Scientist: The starting design is a nanobody against a DNA methylase from Lachnospiraceae, possibly just one domain of it.

Target: MRKYKLISALAEETAKEVVRNEESWRRYLNTASRLYKYPFKEQLLIYAQRPDATACASIEIWNEKMHCWVNKGAKGIALIDEDSFSGLKYVFDISDVHKARKIGQFPNLWEMREEHMEAVISRLEKTYGDTDREAGFVGRIREIAGRIAEDCYKELTVLRTISQSITRCRLQP

Nanobody: QVQLQESGGGLVQPGGSLRLSCAASGSTEGLLLRGWYRQPPGKQREWVATILFFGSILYADSVKGRFAISRDNAKNTVYLQMNDLKPEDTAVYYCNAGLVDEESWGQGTQVTVSS

Predicted starting complex, target first:
Amino acid sequence: MRKYKLISALAEETAKEVVRNEESWRRYLNTASRLYKYPFKEQLLIYAQRPDATACASIEIWNEKMHCWVNKGAKGIALIDEDSFSGLKYVFDISDVHKARKIGQFPNLWEMREEHMEAVISRLEKTYGDTDREAGFVGRIREIAGRIAEDCYKELTVLRTISQSITRCRLQP
Amino acid sequence: QVQLQESGGGLVQPGGSLRLSCAASGSTEGLLLRGWYRQPPGKQREWVATILFFGSILYADSVKGRFAISRDNAKNTVYLQMNDLKPEDTAVYYCNAGLVDEESWGQGTQVTVSS
Repeated sequence: MRKYKLISALAEETAKEVVRNEESWRRYLNTASRLYKYPFKEQLLIYAQRPDATACASIEIWNEKMHCWVNKGAKGIALIDEDSFSGLKYVFDISDVHKARKIGQFPNLWEMREEHMEAVISRLEKTYGDTDREAGFVGRIREIAGRIAEDCYKELTVLRTISQSITRCRLQP
Repeated sequence: QVQLQESGGGLVQPGGSLRLSCAASGSTEGLLLRGWYRQPPGKQREWVATILFFGSILYADSVKGRFAISRDNAKNTVYLQMNDLKPEDTAVYYCNAGLVDEESWGQGTQVTVSS
């Protein structure tokens, strides 16, 4: 399926670019921190397609649980869903929906605060392994993302490991 | 809004080569994909090749090894080098650009491969 191939390639390409330097990581983390409930691959695809996203859900969840409707002409954010017929599923950001006139309600937007940072790291560490507490929030997220890219994109691992070693040396005072 | 203009089409003999160009103007920042489609006579438009924002390239199986997509970011132009052309490559070739679900299209350029 052509669109599935494009979305898969976009995920691979974005993973490579996110790890290139600290600026790329910071831009990614602005998006990913708001999307803490999504797995890394889905956060990556949302970032690539809509870096300003704040709250995403399927059209079914928007309609049935939030009583919101997707705006006419809005385009979905494509995610990989290996179990679906097309291999894809779609989510829509809160900016692409509107409330039903009397019964619709938006979710409360969550902002990451210091008290939430350790919970995010702990959740990721359960899946992707322990991180160095002294690296700080950004450094620990980079470590986890490097592991995910390594696990998912083996052909990229050798080049990324060399590049990450160089980048880590450049970013440490 | 992105505006796209194809050029480089024409008549060529089987086994020949052509290079198509697609110049983009307008709001060209942040385009995730640039690509080529074609519409053979009496058939539906079919995908040919795509180049992604950071340079990853994908080809349809029918053109792999014969066609090469490339780009010149300074000129906002994407190219399709078509080699070893066959009569079945005869089509109107369209370039596109945009986001995954929101793409702009050029007007098309005719490529005819015949003896």

How does it sit?

Colleague: Every structure and binding effect here is predicted rather than measured. Numbering runs sequentially along each chain, not by an antibody scheme. The nanobody's CDR2 lies against a target helix, hydrogen bonding to Glu13 through the backbone of residues 53 to 56 and the Ser56 side chain. In CDR1, Leu32 meets target Gln49, while CDR3 reaches target Lys3, Ile7 and Lys75.

Scientist: What does the first candidate, Leu33Phe in CDR1, do?

Colleague: It is predicted to bind more tightly and becomes the reference. Leu33 has no steady contact, whereas the larger ring reaches target Leu6, plausibly covering a hydrophobic patch. The nanobody also gains contacts with target Leu10 and Met1.

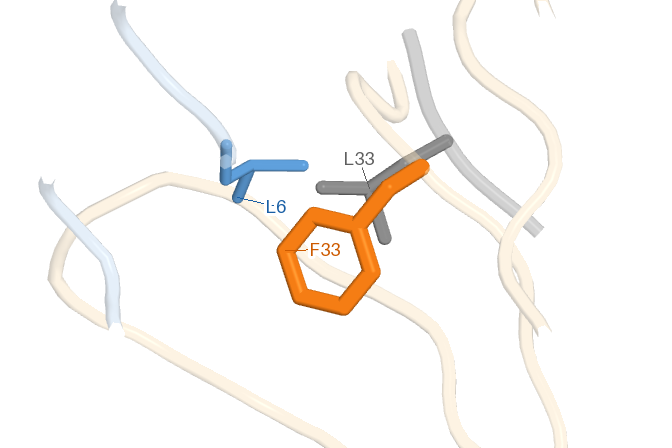
Leu33Phe beside target Leu6, with the old side chain gray, the new one orange and target residues blue. These views use one predicted model apiece and draw its polar contacts as dashes; the text follows the consensus of the predictions, so the two can differ.

Scientist: And Phe54Lys in CDR2 with Val100Lys in CDR3?

Colleague: That candidate is far less likely to bind, by the model, which cannot place it confidently. Phe54 ordinarily lies across target Glu13, Thr14 and Glu17, and Val100 against target Ile7 and Ala78. Charges may suit these spots poorly, but either mutation could be responsible.

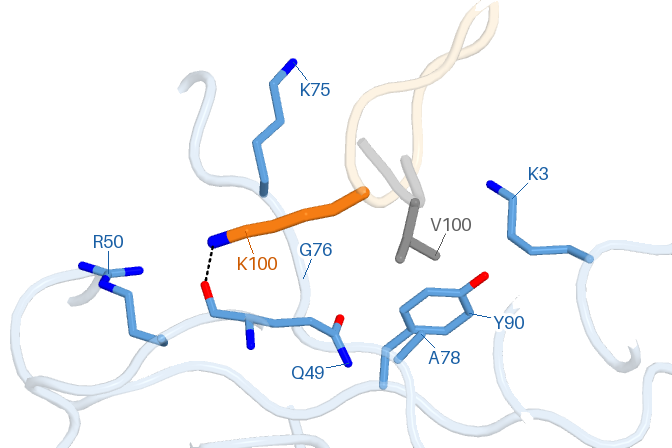
Val100Lys with target residues including Lys3, Lys75 and Ala78.

Scientist: What about Phe54Leu alone?

Colleague: We expect a weaker binder. Leucine keeps target Glu13 and Glu17 but misses Thr14, and nanobody Phe53 loses its backbone bond to Glu13. The broad ring probably seats the loop better.

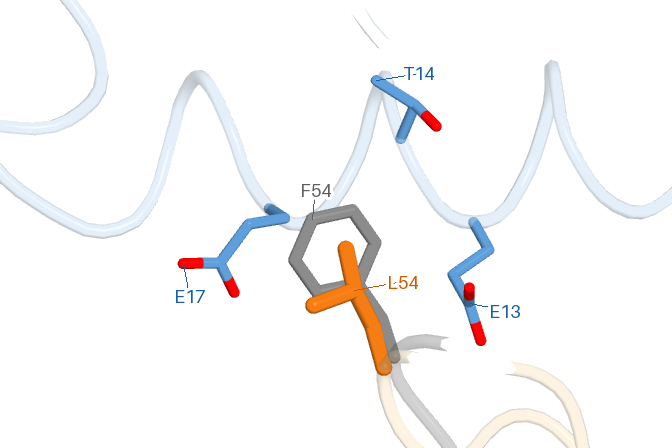
Phe54Leu with target Glu13, Thr14 and Glu17.

Scientist: How does CDR3 take Asp101Ala with Glu103Gln?

Colleague: Tighter binding is predicted, so both enter the reference. Position 101 trades a hydrogen bond to the target's Gly76 backbone for contact with its Tyr90. Glu103 grazes target Lys3, and glutamine grazes Leu6 too. Shedding two charges may make burial cheaper, but this candidate cannot divide the credit.

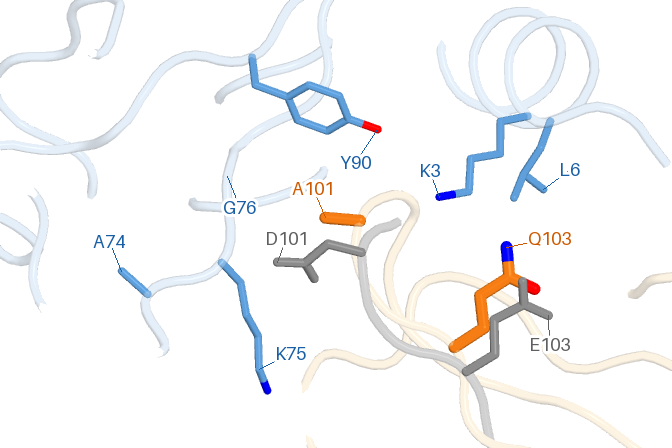
Asp101Ala and Glu103Gln near target Lys3, Leu6, Gly76 and Tyr90.

Scientist: Suppose we add a hydroxyl, with Phe33Tyr?

Colleague: It is predicted to bind more weakly. Both rings meet target Leu6, and nanobody Val100 even gains target Gln49, so the contacts don't explain it. Perhaps the hydroxyl is buried without a partner.

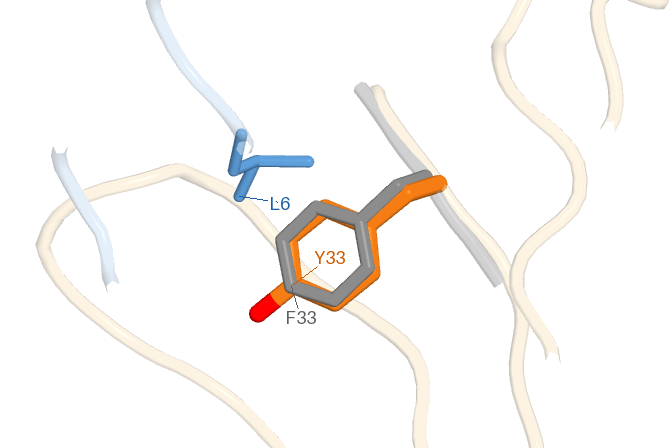
Phe33Tyr beside target Leu6.

Scientist: What happens with Phe53Leu and Phe54Ile together?

Colleague: Binding becomes less likely, by the model. Both positions lose their backbone bonds to target Glu13, as does nanobody Gly55. Ile54 meets target Thr14 instead of Glu13 and Glu17, and contacts with target Met1 and Ala9 go too. The pair seems to unseat CDR2.

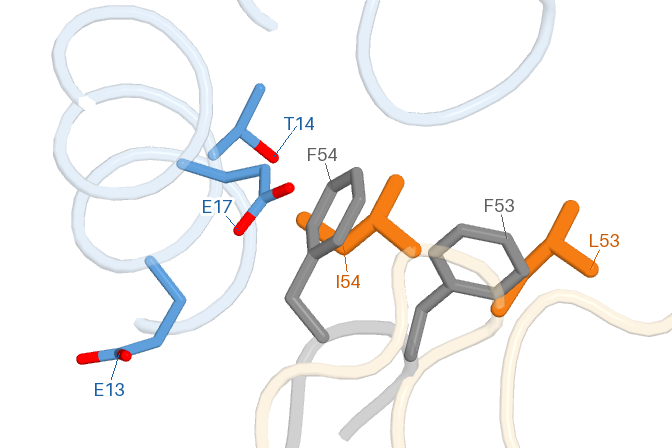
Phe53Leu and Phe54Ile with target Glu13, Thr14 and Glu17.

Scientist: And Phe54Pro with Ser56Leu?

Colleague: This is expected to be a much weaker binder, with no reliable placement. Both original residues hydrogen bond to target Glu13. Proline lacks a backbone NH and leucine lacks serine's hydroxyl, so either could disrupt that grip.

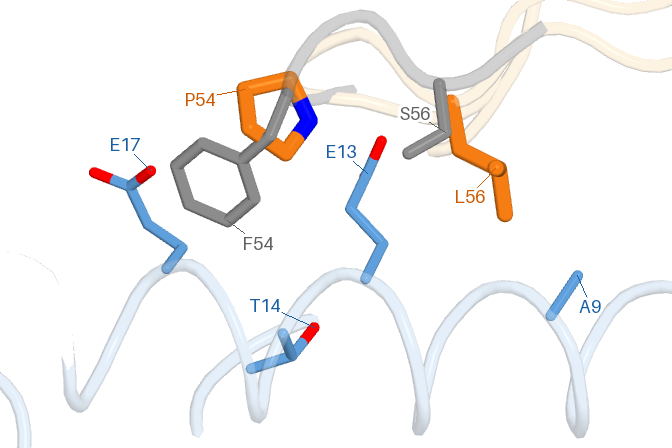
Phe54Pro and Ser56Leu, laid onto the reference's pose, near target Ala9, Glu13, Thr14 and Glu17.

Scientist: How does Phe53Asp fare?

Colleague: The prediction is weaker binding. The backbone bonds from nanobody positions 53, 54 and 55 to target Glu13 all disappear, and aspartate finds no steady contact. Repulsion between the neighbouring acids is a reasonable inference.

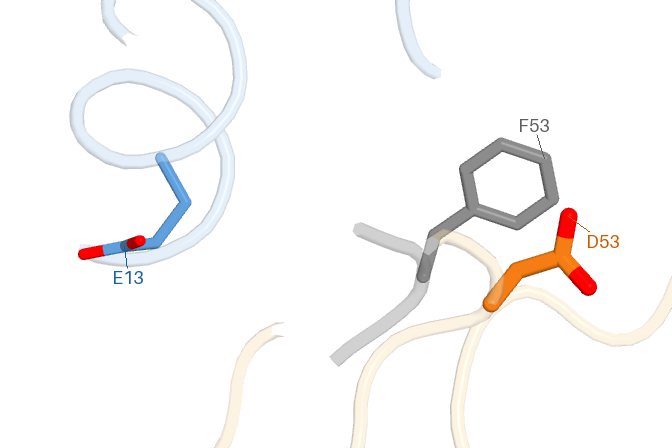
Phe53Asp near target Glu13.

Scientist: What about Gly55Val in the same loop?

Colleague: It is far less likely to bind, by the model, and no convincing complex emerges. Gly55 bonds to target Glu13 through its backbone. The turn probably needs a shape that glycine adopts easily and branched valine resists.

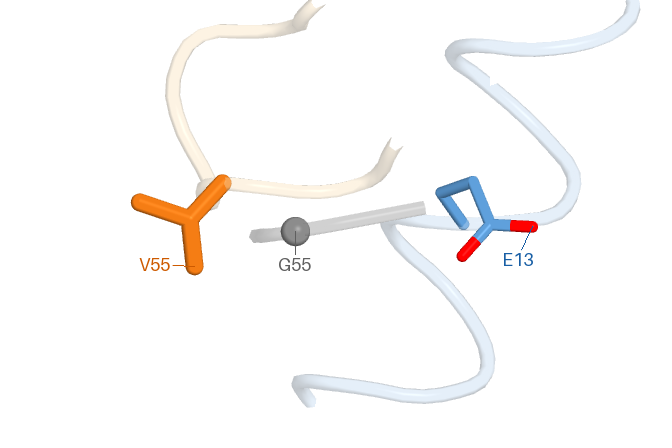
Gly55Val near target Glu13.

Scientist: And a polar residue, Phe54Asn?

Colleague: That should be a weaker binder, going by the prediction. Asparagine hydrogen bonds to target Glu13, and nanobody Phe53 settles against target Leu10, Glu13 and Glu17. But positions 53 to 56 all lose their backbone bonds to Glu13, which the new contacts apparently cannot replace.

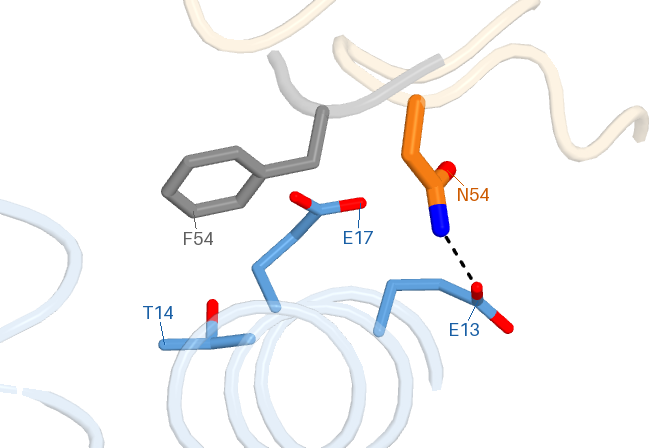
Phe54Asn with target Glu13, Thr14 and Glu17.

Scientist: What does Phe53Lys do?

Colleague: It is expected to be a stronger binder and becomes the reference. Lysine keeps the backbone bond to target Glu13 and adds a hydrogen bond to the target's Ala48 backbone, while nanobody Phe54 regains target Thr14. Positive charge may also suit this acidic neighbourhood, consistent with the aspartate result.

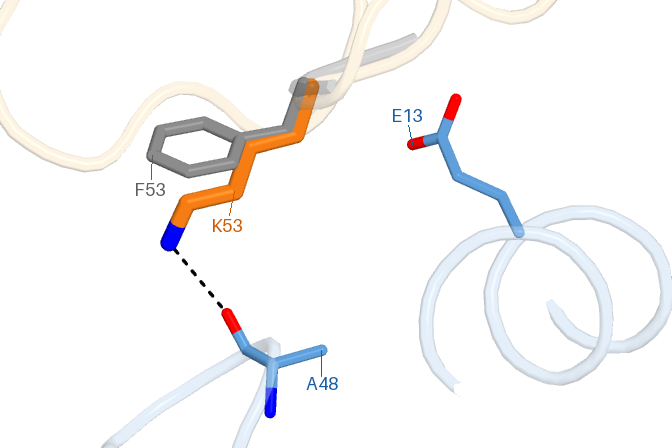
Phe53Lys with target Glu13 and Ala48.

Scientist: Suppose Ala101Asp restores the original residue there?

Colleague: Predicted binding is essentially unchanged, and alanine stays. It only brushes target Lys3, Gly76 and Tyr90. Aspartate forms a salt bridge with Lys3 and rests against Tyr90, but nanobody Val100 loses its backbone bond to Lys3, perhaps cancelling the benefit. This hints that Gln103 matters in the earlier pair, though the background now differs.

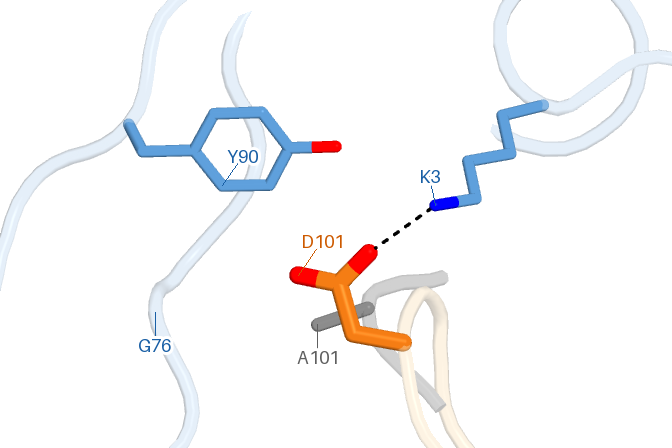
Ala101Asp with target Lys3, Gly76 and Tyr90.

Scientist: And Ile57Leu in CDR2?

Colleague: It is about as likely to bind, by the model, so the reference stands. Neither residue makes steady contact with the target.

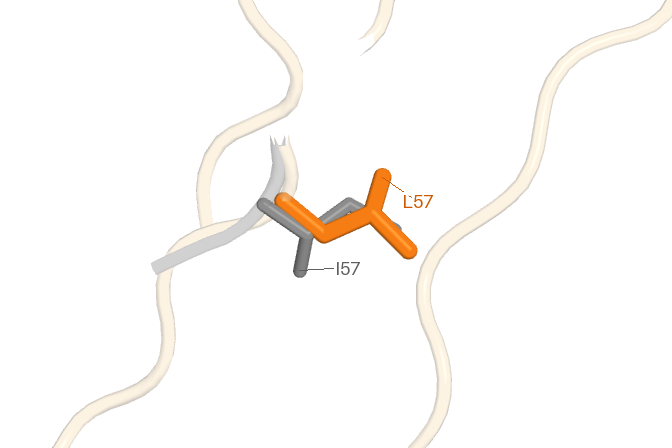
Ile57Leu, with no target residue close enough to draw.

Scientist: What about Leu52Arg with Gly55His?

Colleague: Much weaker binding is predicted, without a trustworthy docking position. Leu52 normally nestles against target Ala9 and Glu13, where arginine may be too bulky. Losing the glycine that bonds to Glu13 could be enough by itself, as Gly55Val suggests.

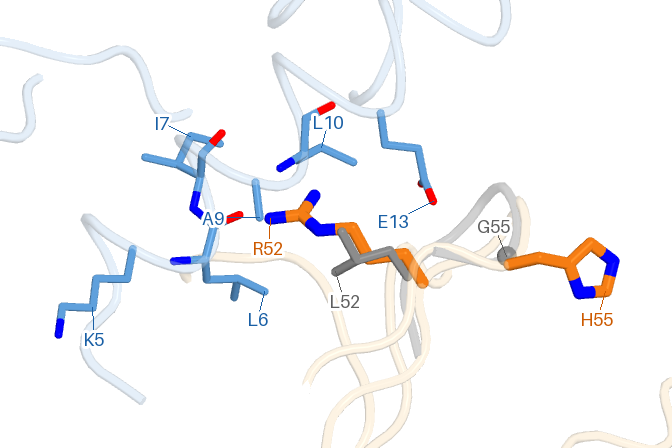
Leu52Arg and Gly55His, laid onto the reference's pose, near target residues including Ala9, Leu10 and Glu13.

Scientist: How do Ser56Asn and Glu102Pro do together?

Colleague: The candidate is expected to be a weaker binder. Asn56 keeps the backbone bond to target Glu13 but loses serine's side-chain bond. Pro102 still touches target Lys75, without glutamate's salt bridge. Nanobody Thr50 and Val100 also lose a contact and a bond, respectively, so no single loss can be blamed.

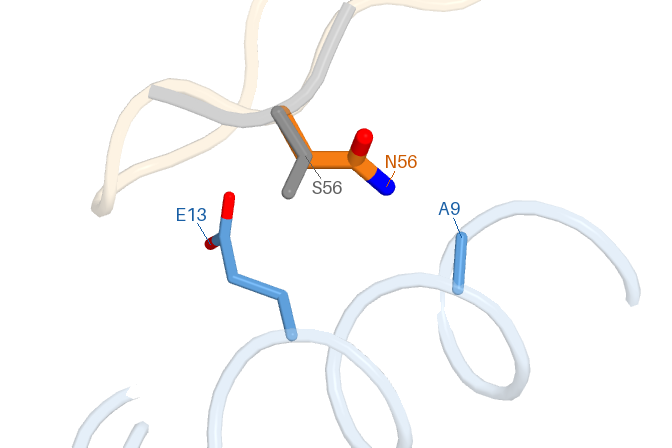
Ser56Asn with target Ala9 and Glu13.

Scientist: And Leu52Ala with Ala101Gln?

Colleague: The model makes this one less likely to bind. Ala52 gives up target Ala9 and only skims Glu13. Gln101 bonds to the target's Gly76 backbone and leans on its Tyr90. Elsewhere, contacts form with target Leu6 and Leu10 but are lost with Met1. A gap at position 52 is a plausible, unisolated cause.

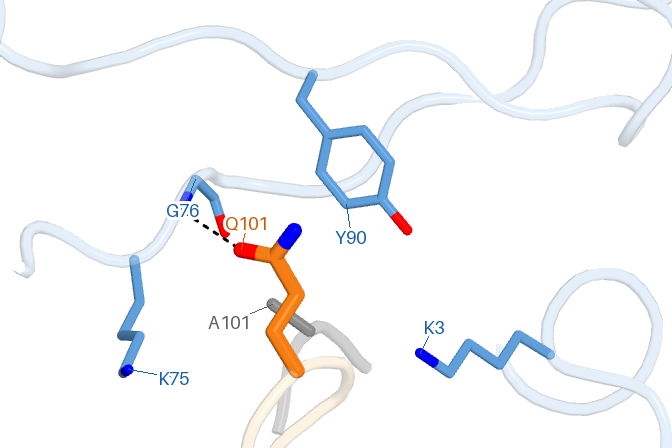
Ala101Gln with target Lys3, Lys75, Gly76 and Tyr90.

Scientist: What does Val100Trp do?

Colleague: It is predicted to bind more weakly. Valine fits against target Lys3, Ile7 and Ala78, with a backbone bond to Lys3. Tryptophan keeps Ala78 and reaches target Lys75, Gly76 and Tyr90, bonding to the Gly76 backbone, but abandons Lys3 and Ile7. It seems too large for valine's niche.

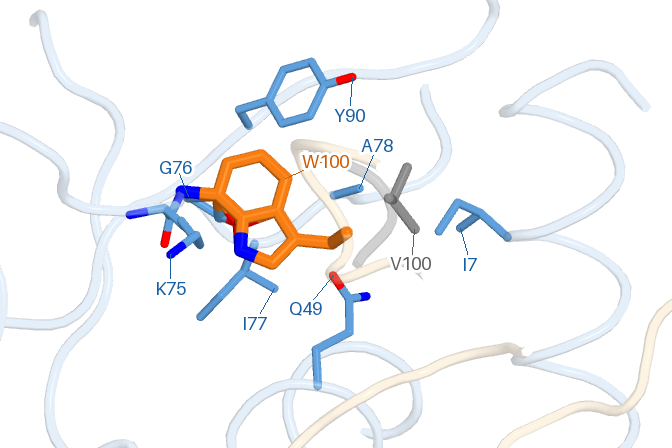
Val100Trp with target residues including Ile7, Gly76, Ala78 and Tyr90.

Scientist: Which design comes out best overall?

Colleague: The one carrying Leu33Phe, Phe53Lys, Asp101Ala and Glu103Gln. It is predicted to bind much more tightly than the start, though confidence in its interface is only moderate.

Final nanobody: QVQLQESGGGLVQPGGSLRLSCAASGSTEGLLFRGWYRQPPGKQREWVATILKFGSILYADSVKGRFAISRDNAKNTVYLQMNDLKPEDTAVYYCNAGLVAEQSWGQGTQVTVSS

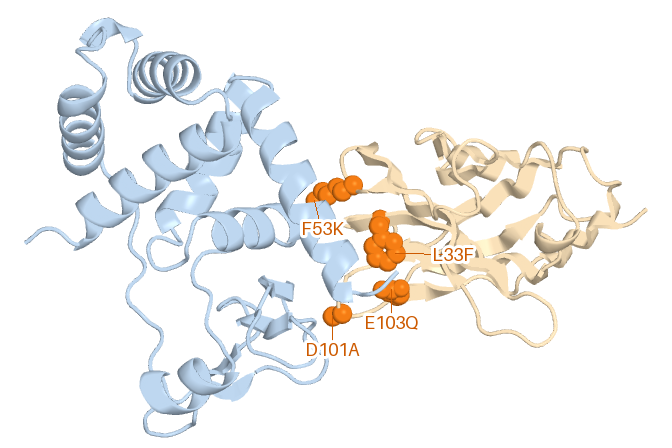
The final complex, with the target pale blue, the nanobody pale orange and side chains that differ from the start as orange spheres.

Scientist: So what does this target want from a binder?

Colleague: The predictions favor a CDR2 whose backbone cradles target Glu13. On the nanobody, that means lysine at 53 reaching target Ala48, phenylalanine at 54 and glycine at 55, with Leu52 and Ser56 best retained, although those two change only in pairs. They also favor phenylalanine at 33 against target Leu6, compact valine at 100 beside target Ile7 and Ala78, and probably Glu102 paired with target Lys75. Nanobody positions 57 and 101 tolerate the single swaps tried. The predictions argue against an acid at 53, a hydroxyl on the ring at 33, bulk at 100, and replacing Phe54 or Gly55, where new contacts do not make up for a disturbed hold on target Glu13.